# Reading a nanobody interface on an ATP-binding cassette protein

The starting design is a nanobody modelled against a largely helical surface of an ATP-binding cassette domain-containing protein from Actinomycetes.

Target, possibly a single domain: MRLDRPGGGVLLSGGQLSRHSGEFIAVVGASGSGKSTLLRALAGLHPPREGSVHLDARPLSDTAADRDSLTLRRIQYIGQNPRDELNPAHRATGIVSRPLRTFTGLPRAAARQAALGALASLGLDPEAARRRPGGLSGGQRQRVALARAVAARPGILLADEVTSALDAETAAALLDVLDGLRADGLAVLMATHDPDVAARADRVLRLDAGALVPLPTPDQPEGTR

Starting nanobody: QVQLQESGGGLVQPGGSLRLSCAASGRISSDDAMSWFRQAPGKEREFVATARWSGGSAFYADSVQGRFTVSRDNAKNTVYLQMNSLKPEDTAVYYCAIINLFSLRSNGVYWGQGTQVTVSS

Folding the sequences together gives this model.
Amino acid sequence: MRLDRPGGGVLLSGGQLSRHSGEFIAVVGASGSGKSTLLRALAGLHPPREGSVHLDARPLSDTAADRDSLTLRRIQYIGQNPRDELNPAHRATGIVSRPLRTFTGLPRAAARQAALGALASLGLDPEAARRRPGGLSGGQRQRVALARAVAARPGILLADEVTSALDAETAAALLDVLDGLRADGLAVLMATHDPDVAARADRVLRLDAGALVPLPTPDQPEGTR
Amino acid sequence: QVQLQESGGGLVQPGGSLRLSCAASGRISSDDAMSWFRQAPGKEREFVATARWSGGSAFYADSVQGRFTVSRDNAKNTVYLQMNSLKPEDTAVYYCAIINLFSLRSNGVYWGQGTQVTVSS
Repeated sequence: MRLDRPGGGVLLSGGQLSRHSGEFIAVVGASGSGKSTLLRALAGLHPPREGSVHLDARPLSDTAADRDSLTLRRIQYIGQNPRDELNPAHRATGIVSRPLRTFTGLPRAAARQAALGALASLGLDPEAARRRPGGLSGGQRQRVALARAVAARPGILLADEVTSALDAETAAALLDVLDGLRADGLAVLMATHDPDVAARADRVLRLDAGALVPLPTPDQPEGTR
Repeated sequence: QVQLQESGGGLVQPGGSLRLSCAASGRISSDDAMSWFRQAPGKEREFVATARWSGGSAFYADSVQGRFTVSRDNAKNTVYLQMNSLKPEDTAVYYCAIINLFSLRSNGVYWGQGTQVTVSS
């Protein structure tokens, strides 16, 4: 797979990434190493110049199969700046309940209650949940973006620094929610610079000089745990 | 997984009251949404009421506002629908549902089997 920088140049040349159901993979690397562009390419938001995306099961771009018809395998992306990704005209409850209604058929009031509950589980009180993104902090917007992504019933979540604006207790609560979703089969690929977040991953990959390189553990893995 | 069983339906005169129960087996999160729906013969299933398991504000369909109340009993893992001032238009099969956005099984919606409520003189 080859990715170009916005405005030209080569960002990534070559690379293959595969994952298993329920797996958490952390991608680490220096600021500007291309982690965000990699995640967008995997989401189909930044087309690769060459090659295709392979996630353990199948090439996603090559099947031409409607990804929407495979709802449990739908890929959802949460960017580093949710202000650009959240509809500013919609209240947070609406942002979350809208995809939930689409994929479950729930009526507006029931979907709104489910959205309130999800946001409360992520630490947003009901007053905050009724605001538009402009009235929310960066960390609150990130939690709205997570809830929206989960409401689309994904099989794969691509997350770019989604805990960086959160205090440690809130970040841990968010990661615990993700752990529960992984038990239901959700695969997570997360770009992060936080070693405590990376330590929760099943695998850690470094994006270095245009390549994805597995990071060795300090004691060399023994094939258990 | 959550399994739901409704009970408490029956035949009642106009102006009467019934209390429906929905017993849940399995884990219910404090932030799950608890909802009641109903379906009259020949009509689509319609929303009745919803609230979160943790409490807080409940929402009701306009047709039942002021007459119906949702509540719960944590010890019994049970959701209730208190129905007062019943009208013939309330005749339907009543379903409970538990909705958890952070469960990817069953699209996060678990339905009961339904219980019949008939309001006639």

Numbering runs sequentially along each chain. The nanobody's CDR1 and CDR2 lie along the target helix spanning A109 to S121, while framework residues F37 and F47 touch target P107. CDR3 covers a hydrophobic patch around target V150 and L181 and hydrogen-bonds to R153 and D184. Every structure and binding outcome here is computed, with nothing measured.

## 1. F102W

Binder F102, in CDR3, rests against target A118, S121, L122, V150, V177 and L181. What happens with a larger ring?

Prediction: Affinity rises. Tryptophan keeps the hydrophobic contacts, reaches target A147 and hydrogen-bonds to S121. The indole probably fills the pocket better while offering its NH to the polar rim. F102W joins the running best.

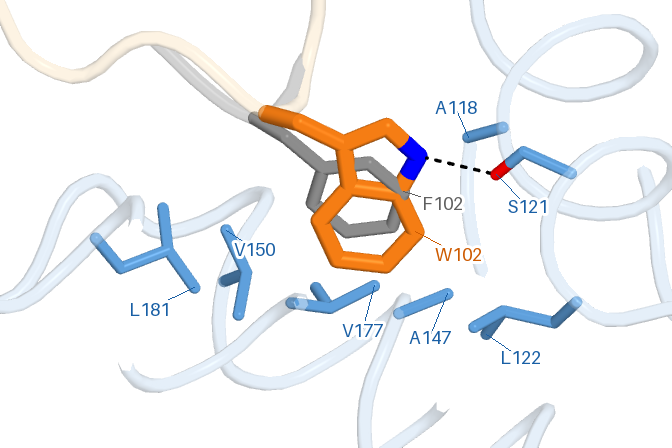
F102W near target S121, A147 and V150, with the old side chain gray, the new one orange and target residues blue. Dashes in these pictures mark polar contacts in a single prediction; the text counts only contacts that most of the models share.

## 2. I99L and L104H

In CDR3, I99 touches target L106 and A114. L104 lies against R153, L181 and D184, its backbone hydrogen-bonded to D184. How do leucine and histidine fare?

Prediction: A large loss. L99 keeps both partners. H104 bonds to the target's P154 backbone but gives up R153, L181 and the D184 hydrogen bond. That casts suspicion on histidine, though neither substitution is isolated.

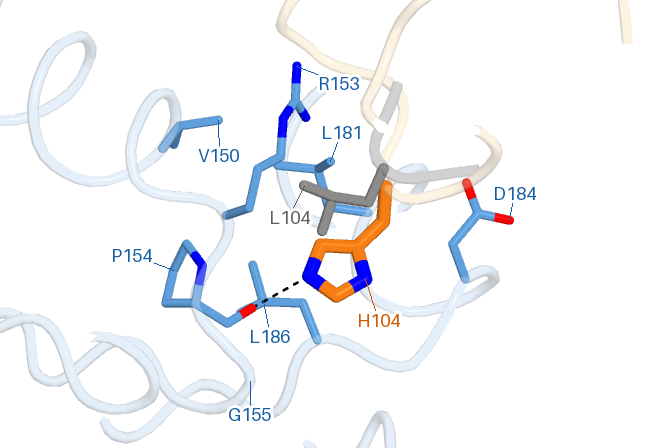
L104H with target R153, P154, L181 and D184.

## 3. L104Y

Binder L104 again sits between target R153, L181 and D184. What does tyrosine alone do?

Prediction: Affinity falls sharply. Y104 keeps leucine's contacts, adds target P154 and L186, and bonds to the P154 backbone. These contacts do not explain the loss.

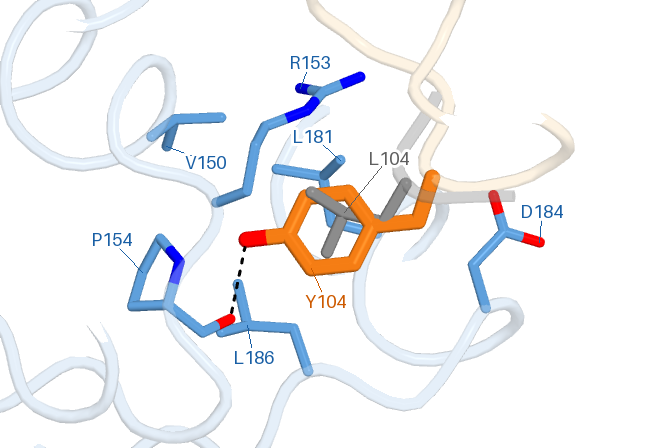
L104Y with target P154, L181, D184 and L186.

## 4. R52L

R52, in CDR2, leans on target L116 and G117. Does its charge matter?

Prediction: Affinity is essentially unchanged. Leucine touches target Q113 and G117, suggesting that modest packing serves here without a charge. The running best retains R52.

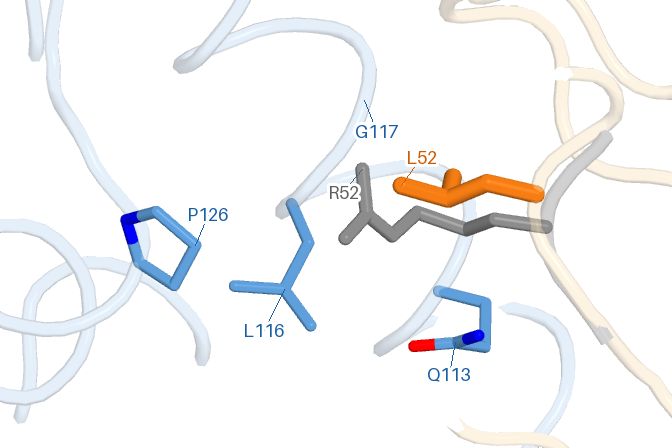
R52L beside target Q113, L116 and G117.

## 5. D31Y and R105K

D31, in CDR1, touches target G117 and S121, while R105, in CDR3, forms a salt bridge with D184. What follows from tyrosine and lysine?

Prediction: A gain. Y31 extends to target A120, and K105 touches D184 without the salt bridge. Binder N107 also gains a backbone hydrogen bond to R153. Small helix residues plausibly offer the ring a flat bed, but credit belongs to the pair, and both carry forward.

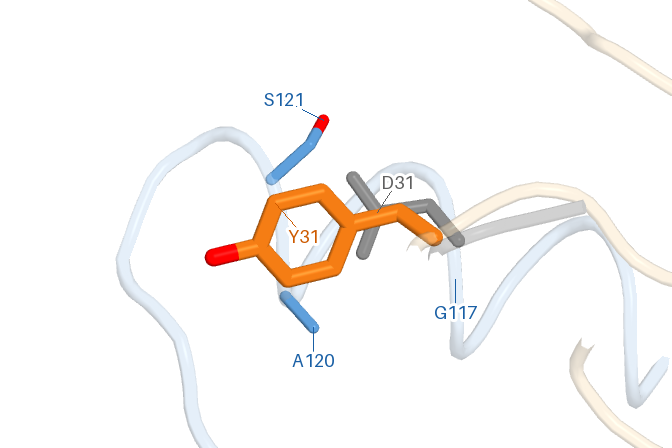
D31Y over target G117, A120 and S121.

## 6. I99A

Binder I99 spans target L106 and A114. How does a lone methyl group compare?

Prediction: Affinity drops steeply. Alanine reaches only A114, and binder F47, T50 and S57 also lose contacts. The shorter side chain probably leaves a gap beside target L106.

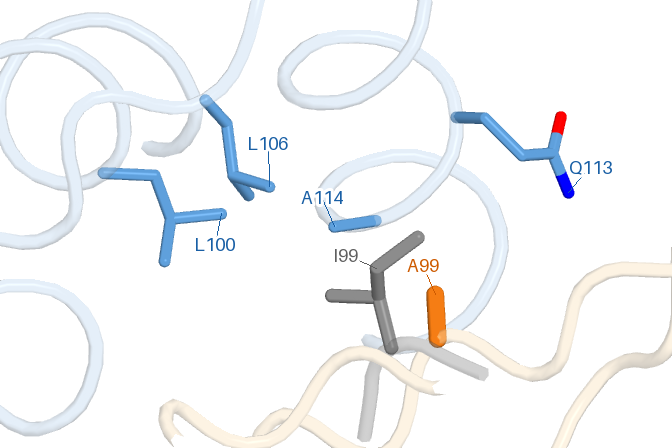
I99A near target L106 and A114.

## 7. I99F

Would an aromatic ring suit the space that I99 occupies between target L106 and A114?

Prediction: The loss is large. F99 touches only A114 and the pose shifts, separating binder F37 from target P107. The rigid ring seems a poor match for this space.

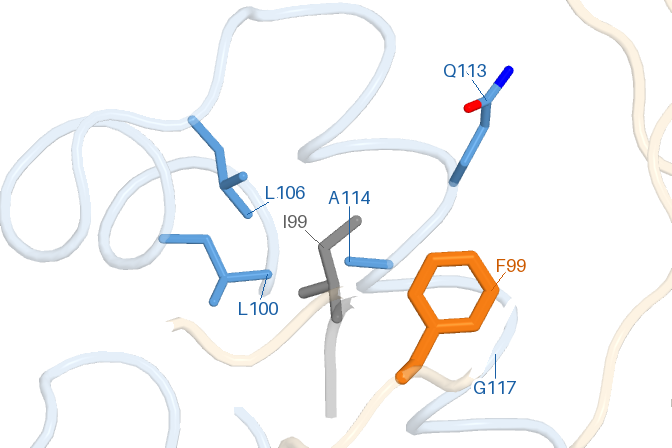
I99F with target L100, L106 and A114.

## 8. F59D

F59, in CDR2, rests on target Q113. What if a small acid replaces the ring?

Prediction: Affinity rises. D59 forms a salt bridge with target R112, hydrogen-bonds to Q113 and touches A109. The carboxylate likely satisfies polar partners that phenylalanine cannot. F59D enters the running best.

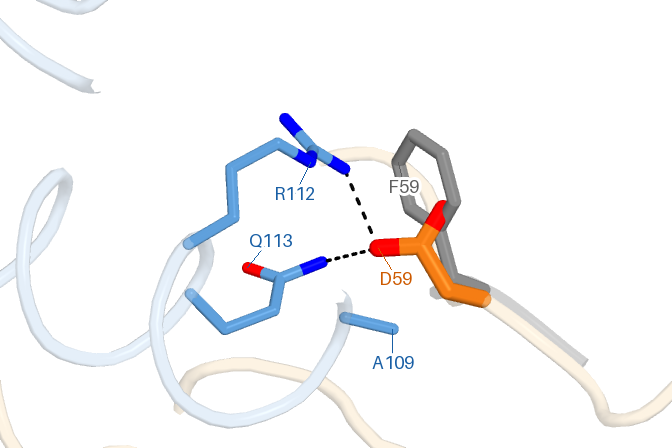
F59D beside target A109, R112 and Q113.

## 9. L101G

L101, in CDR3, nestles against target A118, V150 and A151, and its backbone bonds to R153. What happens without the side chain?

Prediction: A heavy loss. Glycine keeps that bond but none of the packing, and binder S103 loses its own bond to R153. An emptied pocket and a looser loop are likely causes.

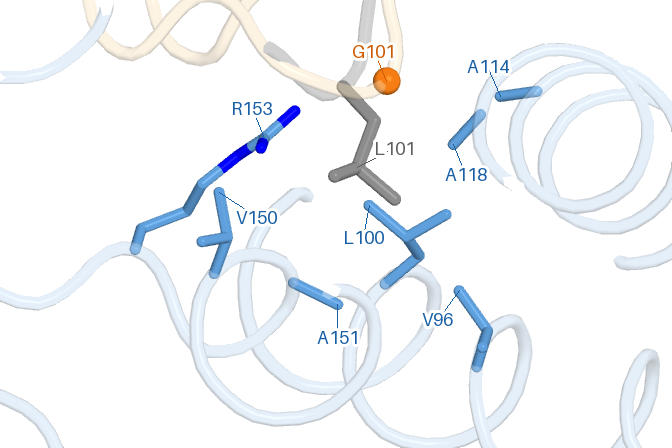
L101G near target A118, V150, A151 and R153.

## 10. L104Y in a new setting

Binder L104 now touches target R153, L181 and L186, still bonding to D184. How does tyrosine behave with Y31, D59 and K105 present?

Prediction: Affinity falls, though less steeply than in design 3. Y104 again bonds to the target's P154 backbone, while binder N107 stops packing against R153. The site may favor a compact aliphatic side chain, but the contacts leave the reason uncertain.

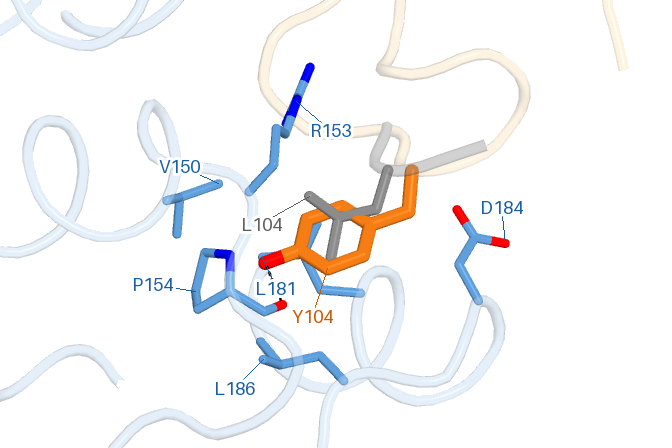
L104Y among target R153, P154, L181 and L186.

## 11. W102F and L104Y

Binder W102 fills its pocket, now including target L146, and bonds to S121. L104 covers R153, L181 and L186. What comes of shrinking one and enlarging the other?

Prediction: Affinity falls a long way. F102 lacks target L146, A147 and the S121 bond, while Y104 sits as before. The loss exceeds that of L104Y alone in design 10, supporting tryptophan's value.

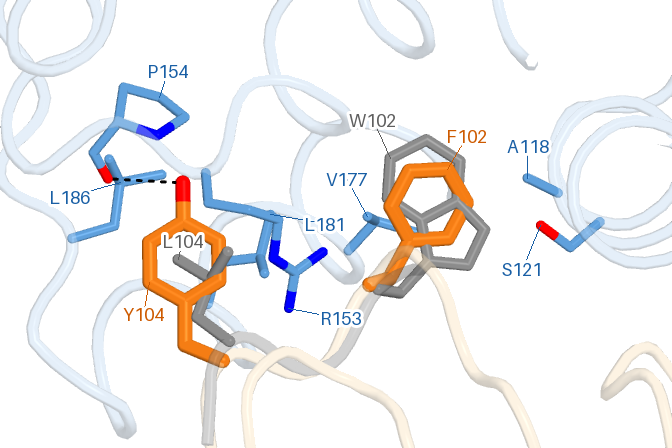
W102F and L104Y with target S121, R153, P154 and L181.

## 12. I99Y

Binder I99 still bridges target L106 and A114. What about a ring bearing a hydroxyl?

Prediction: A loss. Tyrosine keeps only L106, and binder N107 loses its hydrogen bonds to target F103 and R153. Like alanine and phenylalanine, it misses one of isoleucine's partners, suggesting that spanning both matters.

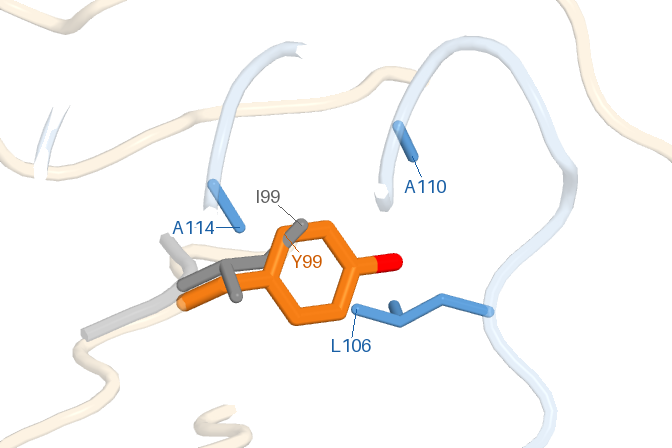
I99Y beside target L106, A110 and A114.

## 13. Y31R

Binder Y31 lies across target G117, A120 and S121. How does a long, positive side chain fare?

Prediction: Affinity declines sharply. The pose shifts, leaving R31 just grazing target D176 and V177, and binder A33 loses Q113 and A114. Arginine is probably a poor fit for the small, uncharged residues that the ring covers.

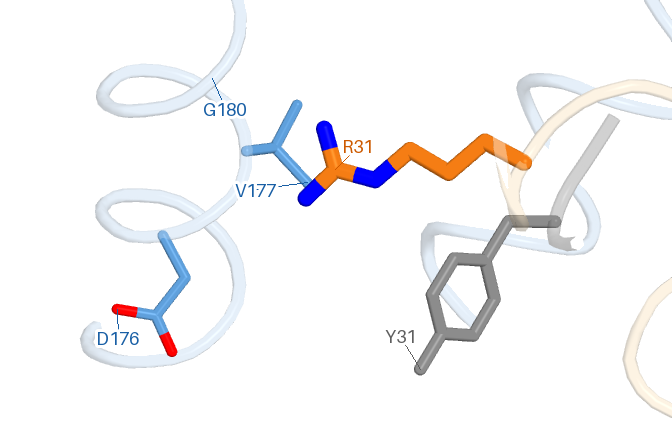
Y31R near target D176 and V177, with the old binder laid onto the new pose.

## 14. W102F and N107P

Binder W102 occupies the pocket beside target S121. N107, also in CDR3, bonds to target R153 and the F103 backbone. What do phenylalanine and proline bring?

Prediction: A large loss, with no trustworthy pose from which to read contacts. Proline lacks a backbone NH and could distort the loop, but its effect cannot be separated from that of W102F.

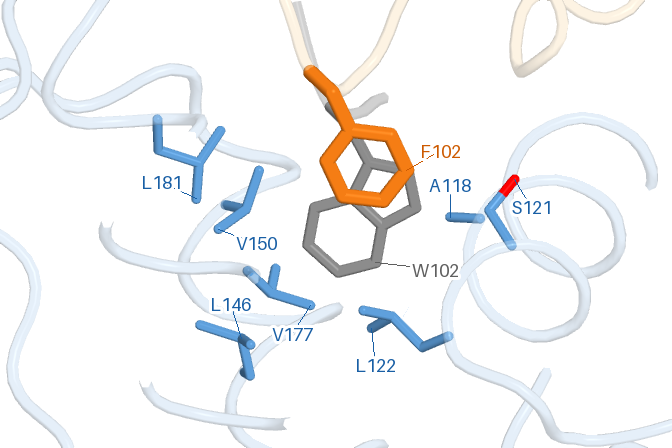
W102F with target S121, L122, V150 and V177.

## What this target wants

Design 8 is the overall best, carrying D31Y, F59D, F102W and R105K. Its modelled interface is confident, and its predicted affinity is far above the start.

Final nanobody: QVQLQESGGGLVQPGGSLRLSCAASGRISSYDAMSWFRQAPGKEREFVATARWSGGSADYADSVQGRFTVSRDNAKNTVYLQMNSLKPEDTAVYYCAIINLWSLKSNGVYWGQGTQVTVSS

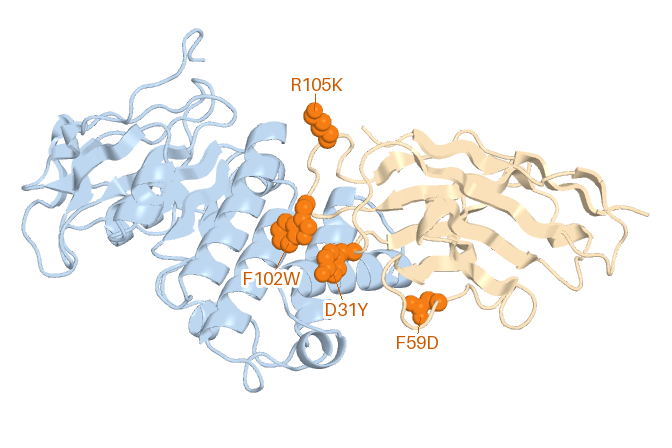
The final complex, target pale blue and binder pale orange, with side chains that differ from the start as orange spheres.

The predictions favor a fitted hydrophobic CDR3: isoleucine at 99 spanning target L106 and A114, leucine at 101 against V150 and A151, tryptophan at 102 bonding to S121, and leucine at 104 beside L181. CDR3's backbone bonds to target R153 and D184 accompany this packing.

Along the target helix, they favor aspartate at binder position 59, facing R112 and Q113, and tyrosine at 31, although its gain is shared with K105. Position 52 accepts arginine or leucine.

They disfavor trimming 99 or 101, rings at 99 or 104, and arginine at 31. Proline at 107 is suspect, though never tried alone.